# Mutations in a minibinder against an Hsp20/alpha crystallin family protein

An exposed β-strand poses a mixed chemical problem: its backbone needs hydrogen-bond partners, while its side chains may call for very different surroundings. At this site on an Hsp20/alpha crystallin family protein from Poribacteria bacterium, acidic and nonpolar residues alternate along the strand, with a tryptophan, a leucine and a lysine nearby. The effects described here all come from computational models, both structures and outcomes, and none has been checked by experiment.

Target sequence: MAERRLYTPVDICETDDKILLWAEMPGVKREDLEIRIEGNDLEIIGHLKGEEKGRFLLNECPREGDYHRIFTISDEIDTNGIKARLADGVLELTLPKKERAKPKEIPIEVE

Starting 69-residue minibinder: GRIESYRFKVPGYDSVEMERQDLGNGDYLFRLVVRRKGEKEPRTLRMLTADPDPERVLAKFMRIIEENQ

Predicted starting complex, target first:
């Protein structure tokens, strides 16, 4: 059975040396957050669990579902350096770019 | 989409210029070009966001620059 898909606004900022991503996932706890990288796919899943609905006369409908986003990341991203932080209901990802290749100096041998 | 241009006066910067492009799908692409006083090279940042407000987006850019120096 498919989980309910929650609206997940995302801001993405590119700087000279990295990409920053903010995903709004209010109510998601750290232990319920999954971040996966497979090939060039970055997958973010935040599970929002509802509170248990008791058998009272009061009618309460708990909110639950998944925040779920998938991004294709460029080969320019150093996937070993990706960092994640969850604070105030916002997931922040830091995706560093690979260091640009520097020209190699070729030694000249004098015979 | 349509491009709007903005210029801001920010203490410590020789120039702060921003463009907003409406992508037509509820998202905007902002491009910020700044030159900090005393720096030779300008910096360019880009942001994809659903927030259309250039002042709020500028505040986000400036926070990013301050936190990622």
């Amino acid at each position: 059975m498919a989980e309910r898909r929650l609206y997940t606004p995302v801001d993405i900022c590119e700087t000279d040396d990295k990409i920053l991503l903010w995903a709004e996932m209010p109510g998601v706890k750290r232990e319920d957050l999954e971040i996966r990288i497979e090939g060039n796919d970055l997958e973010i899943i935040g599970h929002l669990k509802g509170e248990e609905k008791g058998r009272f006369l009061l009618n309460e409908c708990p909110r639950e579902g998944d925040y779920h986003r998938i991004f294709t990341i460029s080969d320019e991203i150093d996937t070993n350096g990706i960092k994640a932080r969850l604070a105030d209901g916002v997931l922040e990802l830091t995706l560093p770019k690979k260091e640009r290749a520097k020209p190699k100096e070729i030694p000249i041998e004098v015979e | 989409g349509r491009i709007e241009s903005y210029r801001f006066k920010v203490p410590g910067y020789d120039s702060v210029e921003m463009e907003r492009q409406d992508l037509g799908n509820g998202d905007y692409l902002f491009r910020l070009v700044v030159r900090r006083k005393g720096e030779k090279e300008p910096r360019t940042l880009r942001m994809l966001t659903a927030d259309p407000d250039p002042e709020r987006v500028l505040a986000k850019f400036m926070r990013i620059i301050e936190e990622n120096q």

In the starting model, binder strand 4 paired with the target through backbone hydrogen bonds from R46 to E14 and from L48 to I12. Binder helix 1 lay against target D11, C13, K18, L20 and W22. Each variant was compared with the baseline, meaning the best design up to that point. Mutations always refer to the binder.

## L45R

L45R, in strand 4, gave a far poorer predicted binder. The leucine had rested against target T15, and the arginine kept that contact while adding a salt bridge to target D16. An exposed ion pair often gains little over hydration, and this one probably could not compensate for losing the branched, nonpolar side chain.

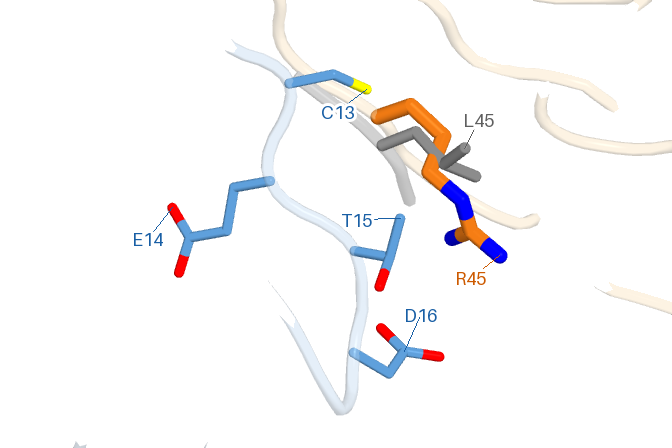
L45R beside target C13, E14, T15 and D16, with the old side chain in gray, the new one in orange and target residues in blue. Throughout, dashed lines are the polar contacts of just the one model drawn; the description keeps to bonds found in a majority of the models.

## T44Y

Predicted binding was essentially unchanged by T44Y, also in strand 4. Threonine and tyrosine both only grazed target E14 and D16, so the larger ring found no new surface to cover. The baseline kept T44.

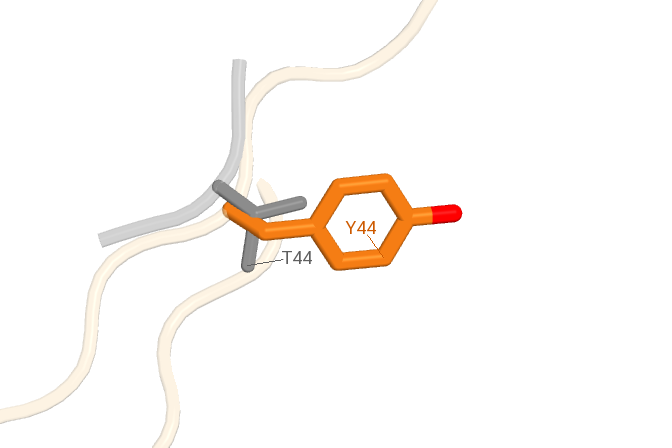
T44Y, with no target residue near enough to be drawn.

## I64V

The helix 1 mutation I64V produced a better predicted binder and became the baseline. Valine covered the same nonpolar target patch as isoleucine, formed by C13, L20 and W22. Being one methylene group smaller, it may have let the helix settle more comfortably, although the unchanged contacts do not establish this.

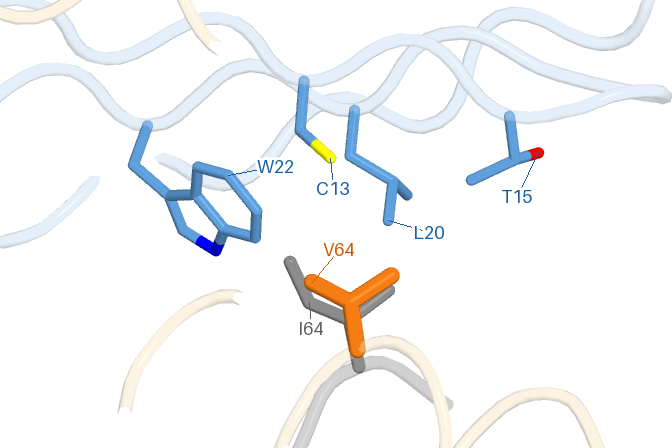
I64V with target C13, T15, L20 and W22.

## K9E

Reversing a loop charge with K9E left the design neither a better nor a poorer predicted binder. Neither lysine nor glutamate made lasting contact with the target, and the baseline stayed as it was.

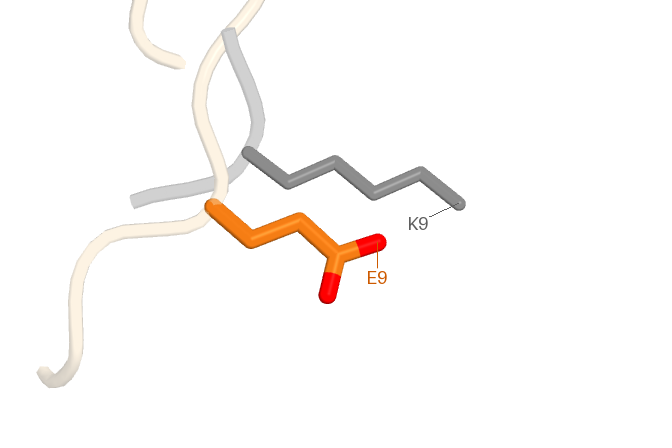
K9E, with no target residue within drawing range.

## M47F + L48Y + K60I

With M47F + L48Y + K60I, the design was a much poorer predicted binder. In strand 4, methionine had touched target C13, whereas F47 spread over D11, I12, C13 and W22. Y48 preserved both the backbone bond and the packing with target I12. In helix 1, I60 lost the lysine's salt bridge to target D11 and no longer engaged the target. Crowding D11 with a ring while removing its charge partner could be costly, but the mutations were not tested separately.

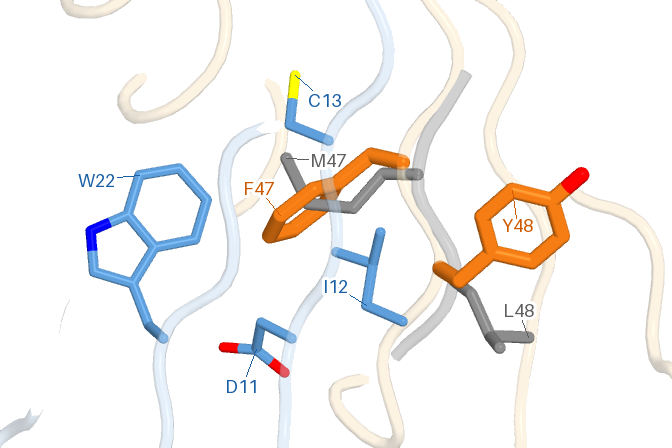
M47F + L48Y with target D11, I12, C13 and W22.

## L45A + M47S + L48E

A far poorer predicted binder also resulted from L45A + M47S + L48E. These strand 4 residues had covered target T15, C13 and I12, respectively. The variant could not be placed reliably on the target, so its contacts are unknown. Stripping so much nonpolar surface from the strand is a plausible cause.

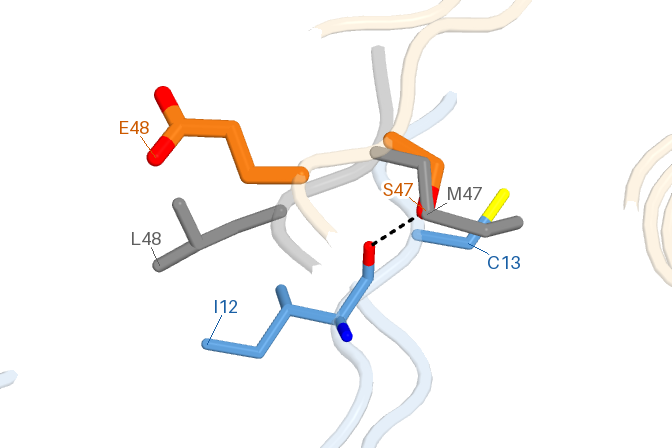
L48E + M47S with target I12 and C13.

## R46M

R46M, in strand 4, made no appreciable difference to predicted binding and was not adopted. The arginine's salt bridge to target E14, seen in the starting model, was already absent from the baseline. Methionine kept the backbone hydrogen bond to E14, suggesting that this position contributed mainly through its main chain.

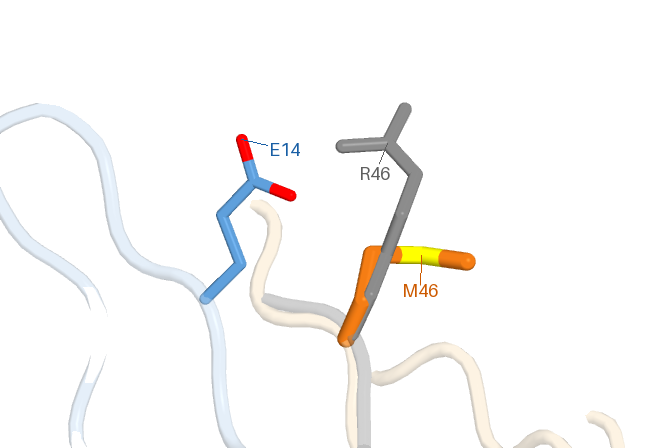
R46M next to target E14.

## K9E + Y28W + A50P

Combining K9E + Y28W + A50P yielded a better predicted binder, and all three mutations entered the baseline. Loop position 9 and strand 3 position 28 had no persistent target contact before or after. In the loop following strand 4, A50 had brushed target D11, while P50 lightly touched Y7, P9, V10 and D11.

Proline restricts the backbone and might have steadied the end of the strand, while tryptophan might have acted within the binder's fold. K9E alone had been neutral, but no variant isolated either of the other two.

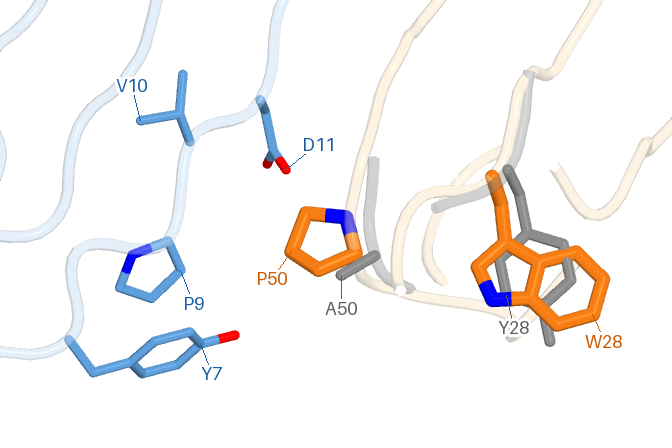
A50P + Y28W, shown with target Y7, P9, V10 and D11.

## L45K

L45K made the design a far poorer predicted binder. Lysine still lay against target T15, as leucine had, so the contacts alone do not explain the loss. Together with L45R, the result suggests that a long, charged side chain substitutes badly for leucine at this strand 4 position.

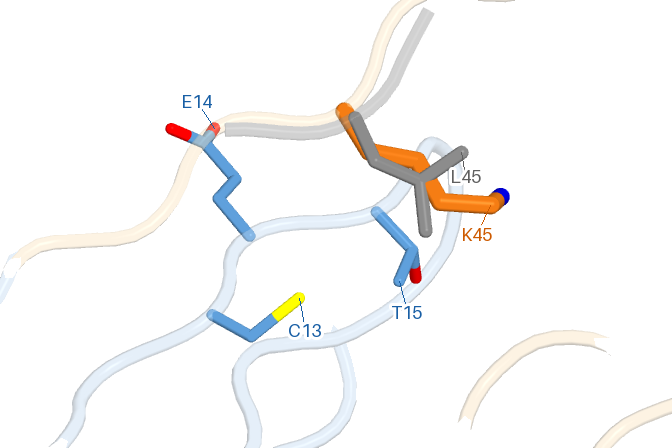
L45K near target C13, E14 and T15.

## L45V + L48I + K60Y

The variant L45V + L48I + K60Y was a much poorer predicted binder. V45 only skimmed target C13, E14 and T15, in place of leucine's packing against T15. I48 held the backbone bond to target I12 but lost the side-chain contact. Y60 made only a glancing contact with target D11 and could not replace the salt bridge. Any of these losses may have contributed.

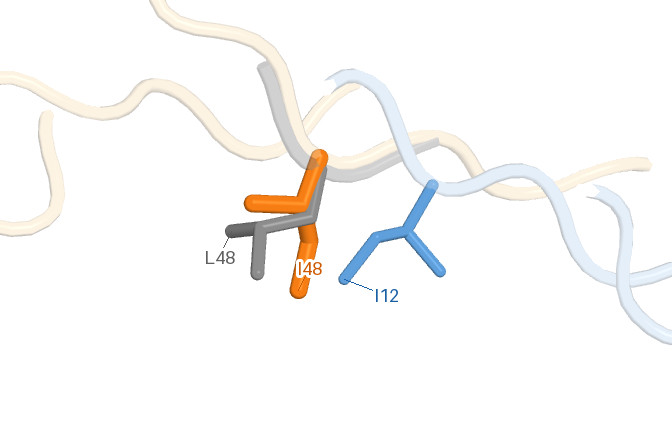
The L48I mutation of this variant, with target I12.

## M47L + L48I + T49I

Changing consecutive strand 4 residues with M47L + L48I + T49I gave a poorer predicted binder. L47 reached target I12 as well as C13, while I48 again kept only its backbone bond to I12. I49 replaced threonine's hydrogen bond to target D11 with packing. In the helix, binder K60 gained contact with target W22 and F61 lost contact with C13. A hydrocarbon in place of a hydroxyl beside a carboxylate is a plausible penalty, though its share cannot be separated.

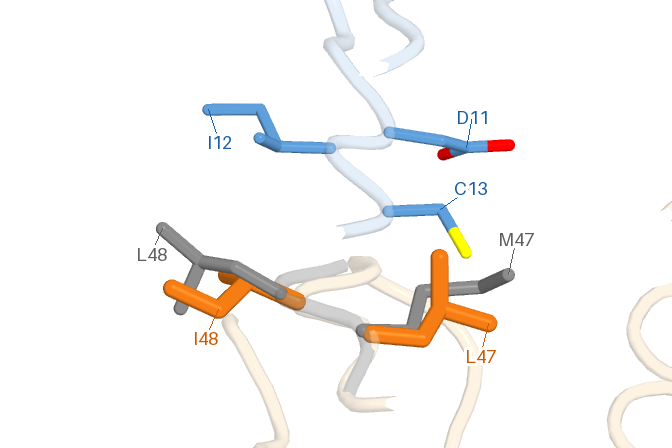
L48I + M47L with target D11, I12 and C13.

## L45F + K60D + N68S

After L45F + K60D + N68S, the design was a far poorer predicted binder, and no dependable bound arrangement emerged. In the baseline, L45 had covered target T15, K60 had paired with D11, and N68 in helix 1 had hydrogen-bonded to and lain against K18. Aspartate could repel D11 and serine may be too short to reach K18, but both explanations are conjecture.

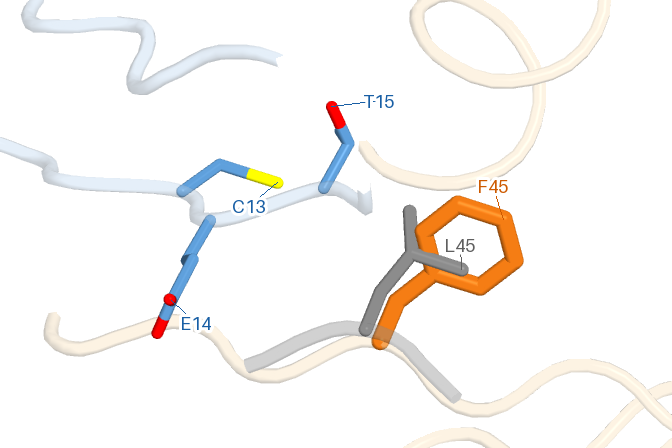
The L45F mutation of this variant, with target C13, E14 and T15.

## P50W

P50W resulted in a poorer predicted binder. The proline's light contacts gave way to packing against target P9 and a hydrogen bond to D11. These firmer contacts do not account for the decline, which may instead reflect lost loop rigidity or the cost of accommodating a bulky ring.

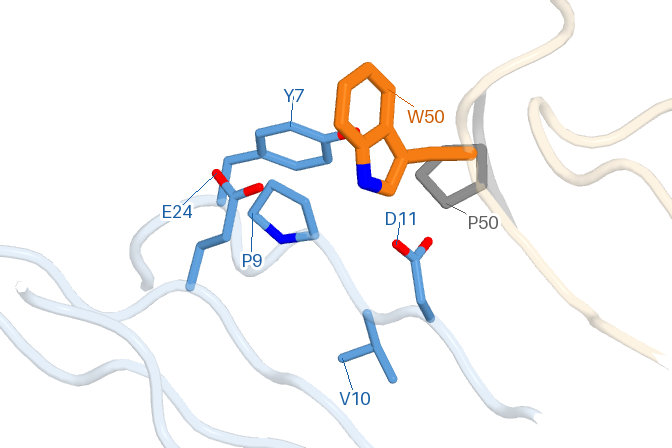
P50W with target Y7, P9, V10, D11 and E24.

## T44S + L45W + K60R

The combination T44S + L45W + K60R was a much poorer predicted binder. S44 lost threonine's faint contact with target D16, and R60 preserved the salt bridge to D11. W45 extended beyond target T15 onto C13, while binder V64 lost its own contact with C13. The large ring may have displaced the helix, although the other mutations cannot be excluded as causes.

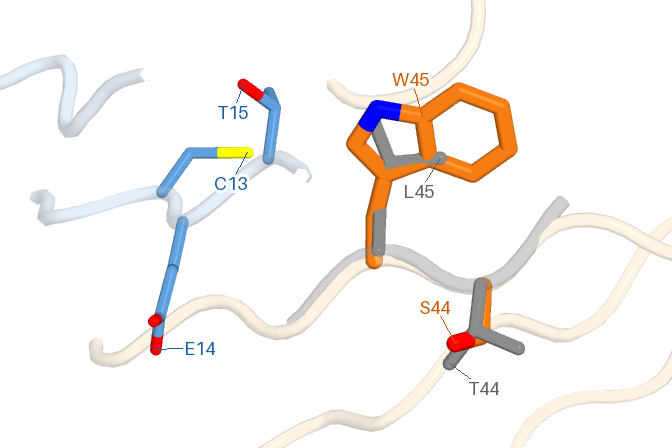
L45W + T44S, shown with target C13, E14 and T15.

## F61N

On its own, F61N in helix 1 produced a far poorer predicted binder. Phenylalanine had lain against target C13, whereas asparagine hydrogen-bonded to target R36 in a different binding orientation. The ring probably helped hold the nonpolar junction of helix, strand and target together, a role a small amide would fill poorly.

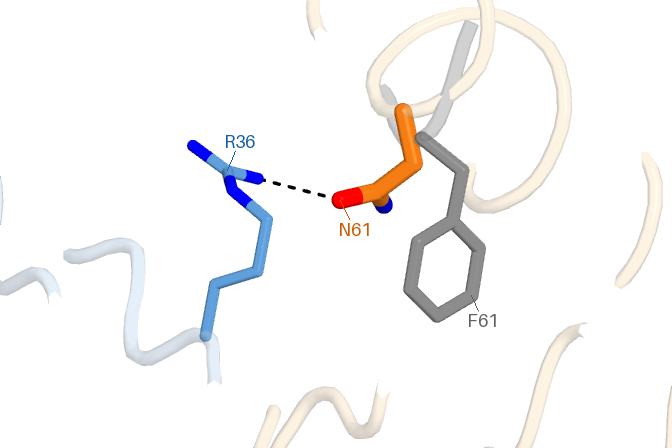
F61N with target R36, the old binder superimposed on the new pose.

## L48A

Truncating a strand 4 side chain with L48A left predicted binding about the same, and L48 was retained. Alanine lost the packing against target I12 but kept the backbone hydrogen bond. The leucine's contact therefore seemed dispensable, which makes its loss a weak explanation for the two declines involving L48I.

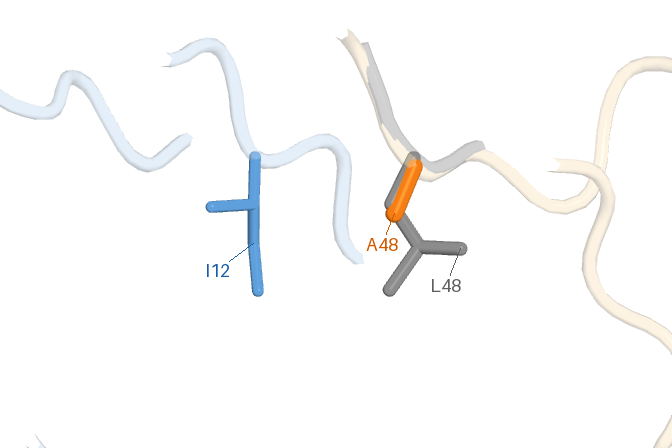
L48A beside target I12.

## The best design and what the target favors

The best design carried K9E + Y28W + A50P + I64V. It was a far better predicted binder than the starting design, with a confidently modelled interface.

Final sequence: GRIESYRFEVPGYDSVEMERQDLGNGDWLFRLVVRRKGEKEPRTLRMLTPDPDPERVLAKFMRVIEENQ

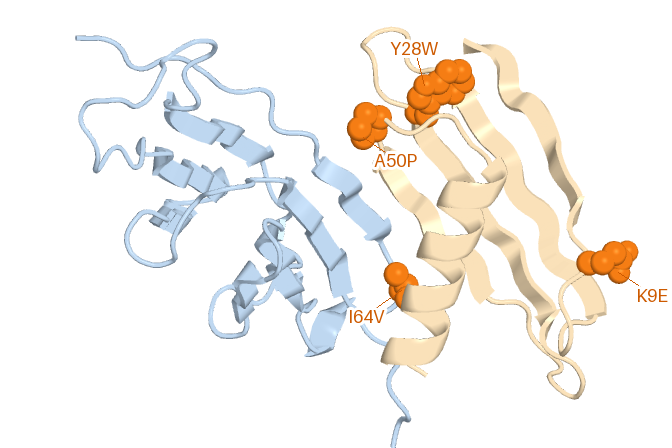
The final complex, with the target in pale blue, the binder in pale orange and side chains that differ from the start as orange spheres.

The predictions favor a binder that pairs its backbone with target I12 and E14 and covers the adjoining surface with nonpolar side chains of suitable size. The pairing positions, binder 46 and 48, each tolerated a very different side chain. The covering positions favored leucine at 45 against target T15, phenylalanine at 61 against C13, and valine over isoleucine at 64 against C13, L20 and W22. M47 also covered C13, but was changed only alongside other residues.

Around that core, the favored design supplied polar partners: binder T49 and K60 for target D11, and N68 for target K18. Evidence for these likewise came only from combined mutations. At loop position 50, proline was preferred to tryptophan.

The models argue against a positive charge at 45, a small polar residue at 61, and removing nonpolar surface along strand 4 all at once. Extra contacts were not a dependable guide, since both a new salt bridge and broader aromatic packing appeared in poorer predicted binders.